# Nanobody variants against a MIP18 family-like domain-containing protein

Target sequence: MISEKLILTALKHVLDPEIGINIVDLGLIYEVKVENGDVHIKMTMTTPGCPLHASISKGAEEAVKQLPGVDSVKVDLVWAPPWTPDRLSDWAKKQLGR

Starting nanobody, numbered sequentially: QVQLQESGGGLVQPGGSLRLSCSASGSTSGIAVMGWYRQALGKQRELVANILRAGSTYYIDSVKGRFTISRDNAKNMVYLQMNSLKPEDTAVYFCNALRWEDEPRDTLARYWGQGTQVTVSS

Predicted starting complex, target first:
Amino acid sequence: MISEKLILTALKHVLDPEIGINIVDLGLIYEVKVENGDVHIKMTMTTPGCPLHASISKGAEEAVKQLPGVDSVKVDLVWAPPWTPDRLSDWAKKQLGR
Amino acid sequence: QVQLQESGGGLVQPGGSLRLSCSASGSTSGIAVMGWYRQALGKQRELVANILRAGSTYYIDSVKGRFTISRDNAKNMVYLQMNSLKPEDTAVYFCNALRWEDEPRDTLARYWGQGTQVTVSS
Repeated sequence: MISEKLILTALKHVLDPEIGINIVDLGLIYEVKVENGDVHIKMTMTTPGCPLHASISKGAEEAVKQLPGVDSVKVDLVWAPPWTPDRLSDWAKKQLGR
Repeated sequence: QVQLQESGGGLVQPGGSLRLSCSASGSTSGIAVMGWYRQALGKQRELVANILRAGSTYYIDSVKGRFTISRDNAKNMVYLQMNSLKPEDTAVYFCNALRWEDEPRDTLARYWGQGTQVTVSS
């Protein structure tokens, strides 16, 4: 059975290439929905209009697709609400001096 | 504003070593990430290594084991020790910093140095 926790663990392997911290610790994942084997992820970026967003979202899709029992993955890039540093994990805040 | 100035580039034989230095000046409090990017002729600028304020480091796979990033917080310096250099390491190397900004608040701003040429050629 695929769970949100398992999906988030897989997403911790996807890095923001500019910062070198995974997208979960950066607080970029807004929503994970799982219905049987269909996974829908809403995520954002630290900067709106980032030209590298496609590579990060593709990396997220591929990391989740490799999990057993996943039939489909849809990653939606959203810009509202805007990302703020309050979304950083406690660990990421310490790493970035926040 | 933060000003970044690189030094240490040059011409070196394959297998050789270079140490790049970057000094940060200006409003250096709030720097969260310092790092090195490189841009080979005709290619996009790519991350090489970075070091976070708390000391954690990251390297791209092609340089792991050969390059070491370090920082001296008292001097506002970051260094890239490059060993076992290969021709494919030839590029302009740029120092980079991400700094927390007060206006607009809650943003990370990017600062770049001018770049220093590293050429690895027999």

All structures and binding outcomes here are computed by a model rather than measured.

## S56G/Y58R/L108F

In the starting binder, S56 hydrogen-bonds to target Q95, Y58 rests on target L15, and L108 only grazes target I19. Carrying these changes, the binder is predicted to bind better and becomes the running best. G56 makes no stable contact, but R58 keeps target L15 and adds a hydrogen bond to the target's G20 backbone. The larger F108 packs against target I19. Either gain could explain the result.

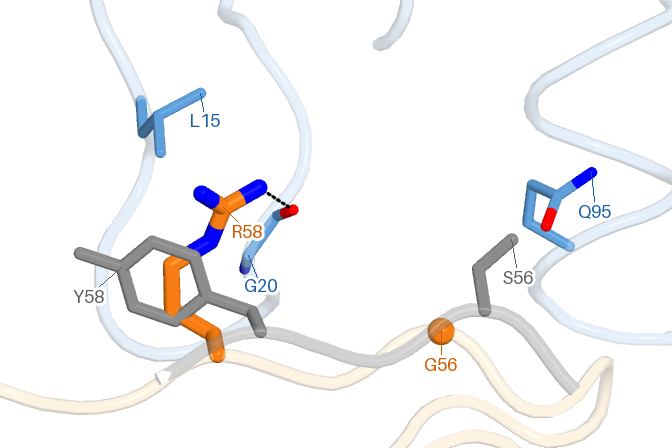
Y58R and S56G near target L15, G20 and Q95, with old side chains gray, new ones orange and target residues blue. In every panel, a dashed line is a polar contact in that particular model; the text goes by what most predictions agree on, which may be fewer bonds.

## L52R/R53I

Binder L52 touches target I21 and Q95, while R53 touches target L96 and pairs backbones with target Q95. This step improves predicted binding, and both changes are carried forward. R52 lies against target I21 and L96 and hydrogen-bonds to the target's G20 backbone, while I53 retains only the contact with target L96. Arginine plausibly suits position 52 because its stem can cover nonpolar residues while its tip reaches a backbone carbonyl.

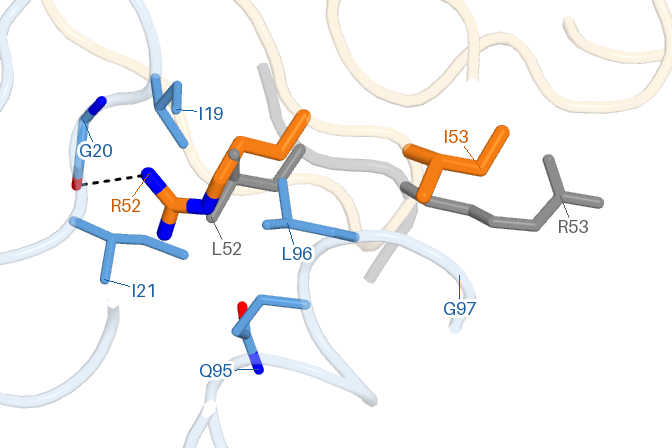
L52R and R53I near target G20, I21, Q95 and L96.

## L98F/R105L

Binder L98 sits against target E18, and R105 against target P82. For this variant, predicted binding deteriorates sharply, so it is discarded. F98 still meets target E18, but L105 loses its contact and binder T107 leaves target W83, suggesting a disturbed CDR3 loop.

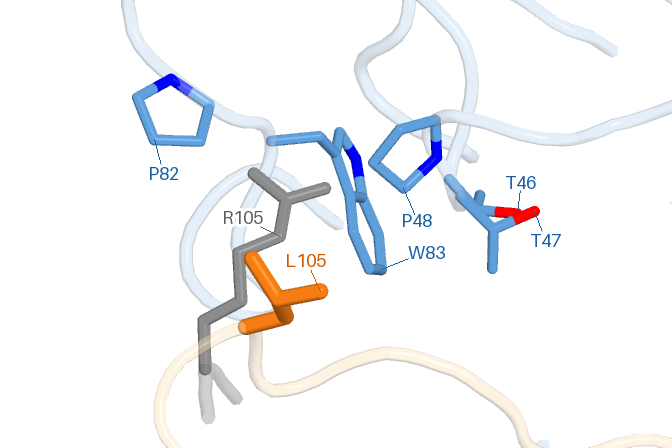
R105L near target P82 and W83.

## R105P/D106P/R110Y

Binder R105 touches target P82, D106 forms a salt bridge with target R98, and R110 engages target E18 by a salt bridge and T47 by a hydrogen bond. With these changes, the binder is expected to bind worse than the running best, which stands. P105 makes no lasting contact, P106 touches only target P85, and Y110 hydrogen-bonds to target E18. Losing both charge pairs may be the cost, although consecutive prolines could also reshape the loop.

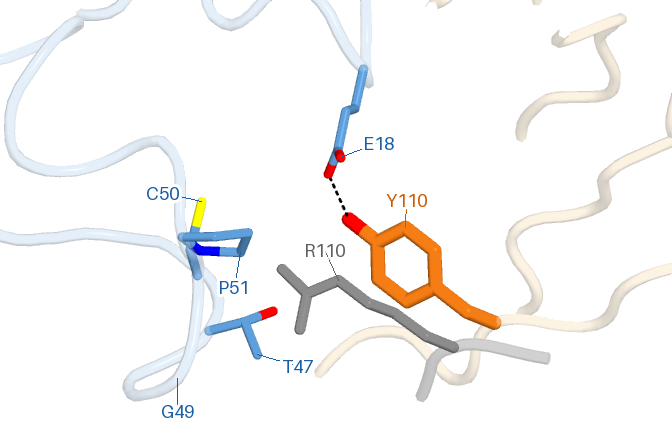
R110Y near target E18 and T47.

## I53K/R110M

Binder I53 rests on target L96, and R110 bonds with target E18 and T47. The step reduces modelled binding and is dropped. K53 pairs backbones with target Q95 but leaves L96. M110 touches target E18 without offsetting its charge, so a nonpolar contact and a salt bridge disappear together, and either may matter.

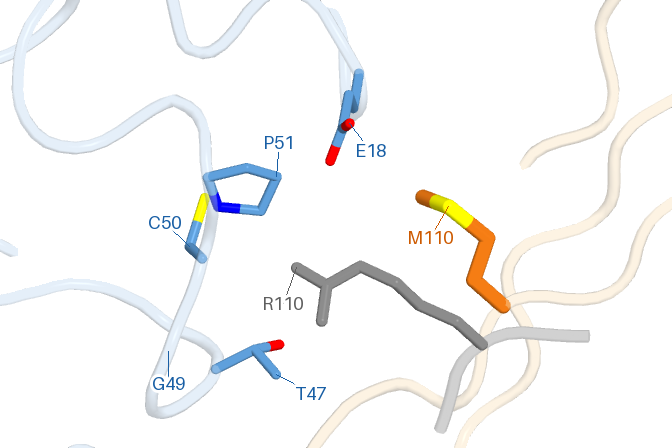
R110M near target E18 and T47.

## V33L/I53L

Binder V33 contacts target I19, and I53 contacts target L96. Predicted binding falls steeply for this variant, which is set aside. The model cannot place it reliably, leaving no contacts to interpret. Both changes preserve hydrophobicity, so side-chain size or branching may matter.

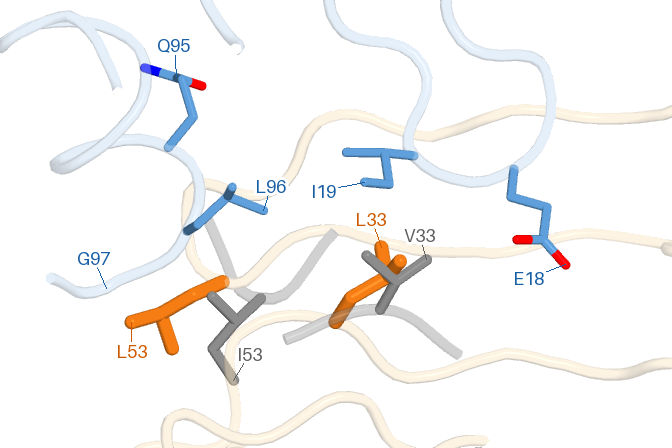
V33L and I53L near target I19 and L96.

## R52M/F108R

Binder R52 bonds to the target's G20 backbone and touches its I21 and L96, while F108 covers target I19 and T46. Carrying R52M/F108R, the binder is predicted to bind far worse, and the running best holds. No dependable binding arrangement emerges. Methionine cannot donate arginine's hydrogen bond, and a charge may be unwelcome beside target I19.

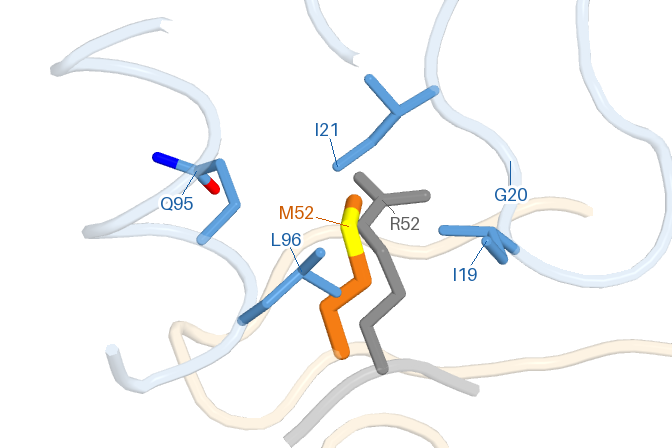
R52M near target G20, I21 and L96.

## L98Q/R105K

Binder L98 and R105 lie against target E18 and P82, respectively. This pair greatly reduces predicted binding and is not kept. The modelled complex is too uncertain to show whether the polar glutamine or the shorter lysine is responsible.

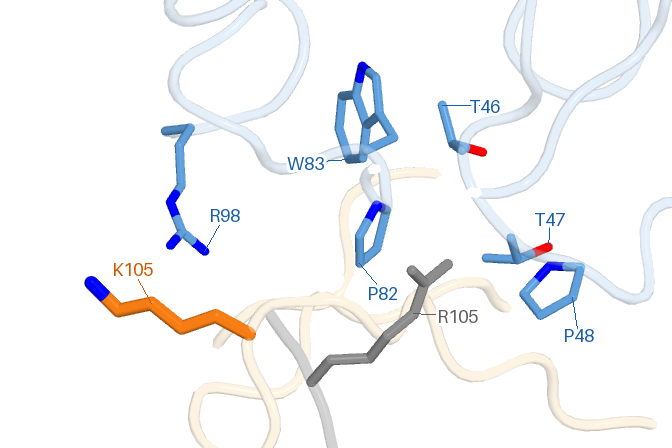
R105K, laid onto the earlier design's pose, near target P82 and W83.

## R52L/A54G/R58Y

Binder R52 bonds to the target's G20 backbone, A54 packs and pairs backbones with target Q95, and R58 touches target L15 and P17. For this variant, computed binding deteriorates greatly, leaving the running best in place. G54 keeps the backbone pairing, but L52 lacks the bond to target G20 and Y58 misses target P17. Two of the changes restore starting residues, which supports a role for the arginines without separating it from the loss of alanine.

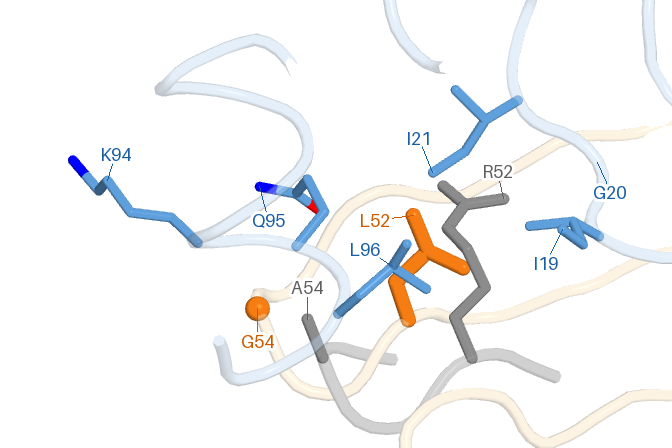
R52L and A54G near target G20, I21 and Q95.

## I53L/R58I/F108A

Binder I53 meets target L96, R58 meets target L15 and P17, and F108 meets target I19 and T46. So changed, the binder is expected to bind much worse and is discarded. L53 keeps target L96, but I58 loses target L15, and A108 holds no contact. Lost packing is a likely cause, perhaps compounded by binder D106 approaching the like-charged target D86.

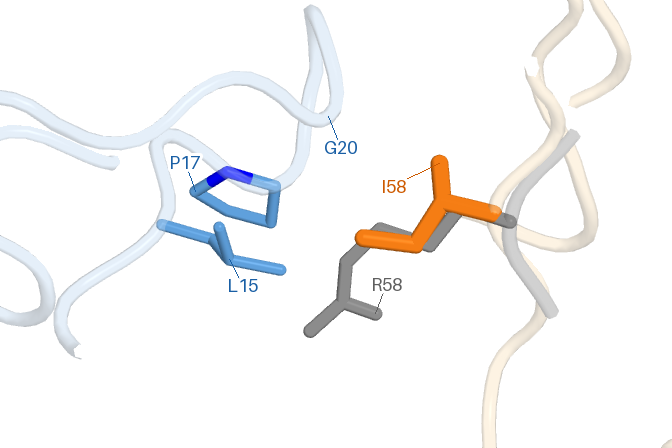
R58I near target L15, P17 and G20.

## L98K/W100Q

Binder L98 touches target E18. Binder W100 nestles among target W83, P85, L88, L96 and R98, and hydrogen-bonds to the target's L96 backbone. The step sharply reduces predicted binding and is abandoned. Without a trustworthy complex the cause is uncertain, but glutamine seems a poor replacement for a broad ring in such nonpolar surroundings.

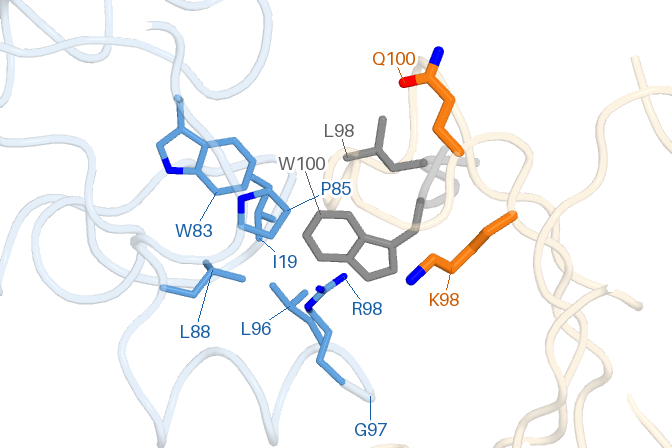
W100Q and L98K near target I19, W83, P85, L88 and L96.

## R52H/R105N

Binder R52 bonds to the target's G20 backbone and touches its I21 and L96, while R105 touches target P82. Modelled binding deteriorates markedly for this variant, and the running best remains. H52 bonds to the target's I19 backbone instead and loses target L96, while N105 keeps no contact. Both may lack arginine's reach.

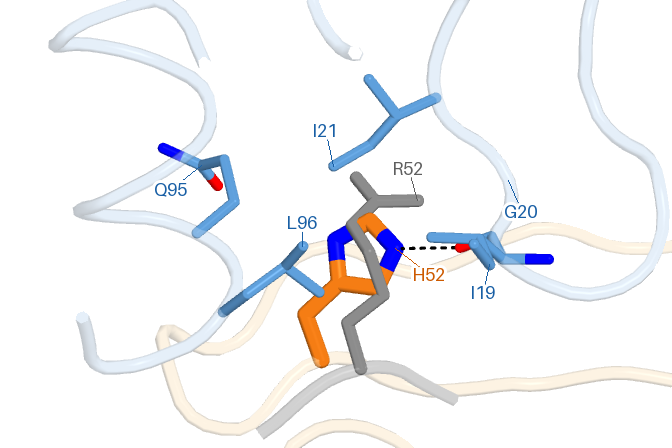
R52H near target I19, G20 and I21.

## A32S/L98M

Binder A32 rests on target L96, and L98 on target E18. Carrying both changes, the binder is predicted to bind worse and is not retained. S32 hydrogen-bonds to the target's L96 backbone, M98 touches target E18 and I19, and binder T107 leaves target T47. These exchanges do not clearly explain the decline.

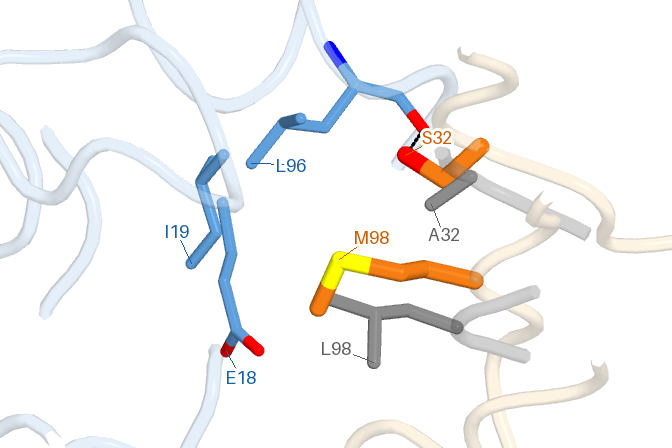
L98M and A32S near target E18, I19 and L96.

## W100I/D106S/R110K

Binder W100 fills the patch around target L88 and L96, while D106 and R110 form salt bridges with target R98 and E18. This step greatly reduces expected binding and is dropped. I100 reaches only target P85 and R98, and S106 cannot pair charges. K110 keeps its salt bridge but loses the hydrogen bond to target T47. The combined losses probably matter, although none is isolated.

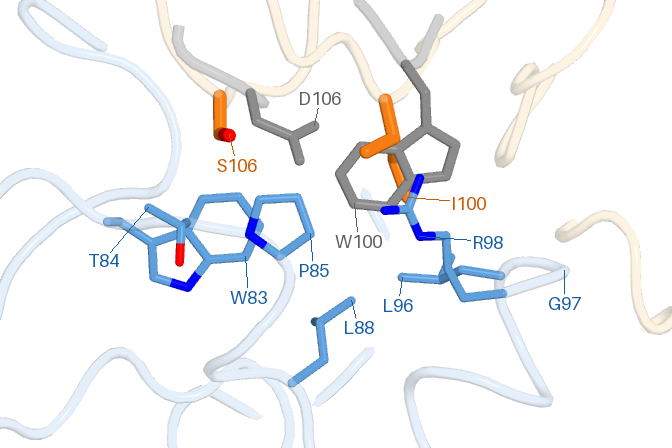
W100I and D106S near target P85, L88, L96 and R98.

## I53V/R110L

Binder I53 contacts target L96, and R110 bonds with target E18 and T47. For this variant, predicted binding falls far below the running best, which stays. V53 still touches target L96, whereas L110 has no persistent partner, making position 110 the likelier cause. Binder T107 also loses its packing against target T47 and W83, as in every variant replacing R110.

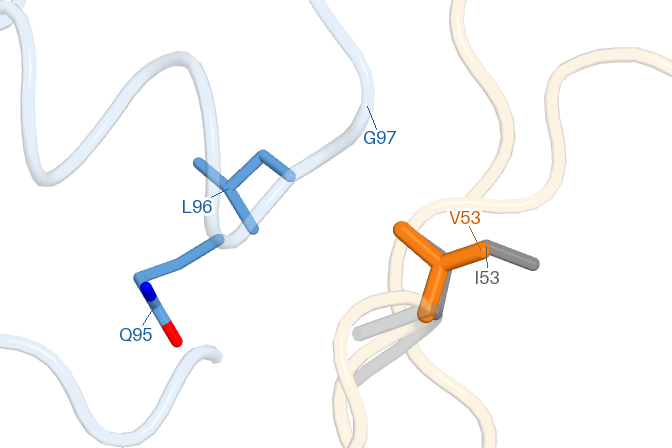
I53V near target Q95 and L96.

## N50S/W100R/D106A

Binder N50 hydrogen-bonds to the backbone of target P17 and E18, W100 occupies the patch around target L96, and D106 pairs with target R98. With these changes, the binder is predicted to bind worse and is set aside. S50 keeps only the bond to target E18, R100 merely brushes target L96, and A106 loses the salt bridge. New contacts from binder Y37 to target E18 and P51 may explain why the decline is smaller than with the other W100 replacements.

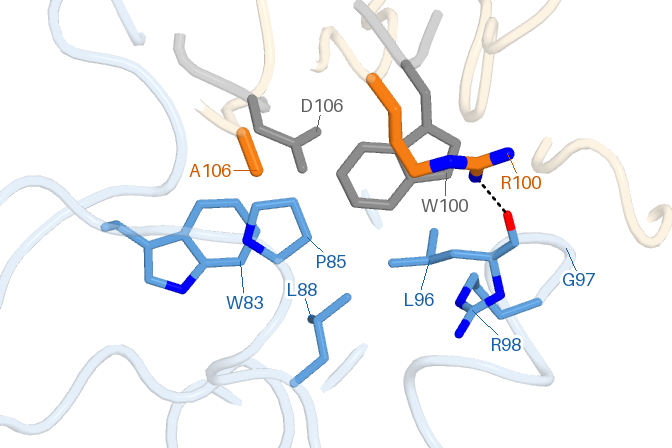
W100R and D106A near target P85, L96 and R98.

## R105L/T107D/F108Y

Binder R105 touches target P82, and F108 covers target I19 and T46. Between them, binder T107 bonds to the target's T46 backbone and touches its T47 and W83. The step reduces predicted binding severely and is not kept. The model finds no reliable placement, though an added charge and hydroxyl may fit poorly among these packed contacts.

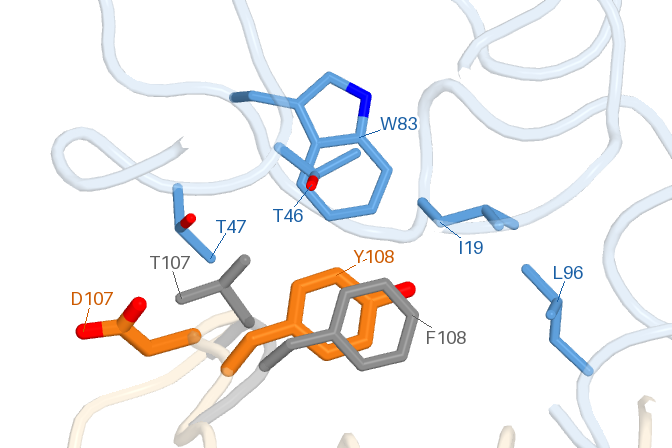
F108Y and T107D, laid onto the earlier design's pose, near target I19, T46, T47 and W83.

## The overall best and what the target favors

The best design carries L52R/R53I/S56G/Y58R/L108F. It is predicted to bind far better than the start, with a confidently modelled interface.

Its sequence is: QVQLQESGGGLVQPGGSLRLSCSASGSTSGIAVMGWYRQALGKQRELVANIRIAGGTRYIDSVKGRFTISRDNAKNMVYLQMNSLKPEDTAVYFCNALRWEDEPRDTFARYWGQGTQVTVSS

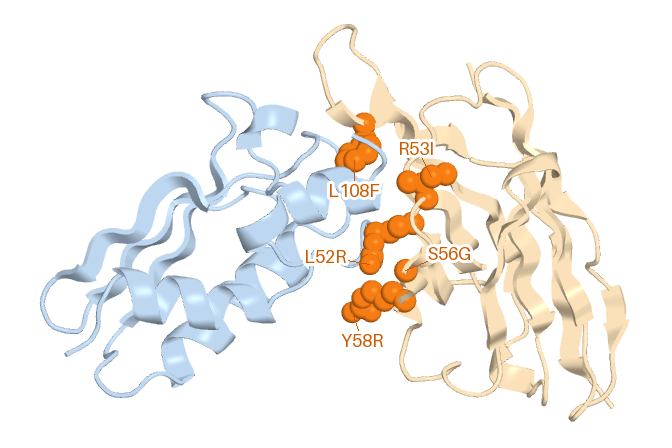
The final complex, with the target pale blue, the binder pale orange and side chains differing from the start as orange spheres.

Because changes always came in groups, preferences at single positions remain inferences. Along the target's L15–I21 loop, the predictions favor long arginines at binder positions 52 and 58, backbone hydrogen bonds from binder N50, and nonpolar cover for target I19 from binder V33 and F108. Around target Q95 and L96, they favor compact nonpolar residues, binder A32, I53 and A54, beside a large aromatic at binder position 100 that spans target W83, P85 and L88.

The predictions also favor two charge pairs, binder D106 with target R98 and binder R110 with target E18. Nearby, they favor keeping binder L98 against target E18, binder R105 against target P82, and binder T107 against target T46, T47 and W83. They disfavor breaking the salt bridges, shortening the arginines, and making the binder's aromatic residues at 100 and 108 smaller or more polar. Even conservative hydrophobic swaps call for caution, since V33L/I53L alone is enough to cause a large predicted loss.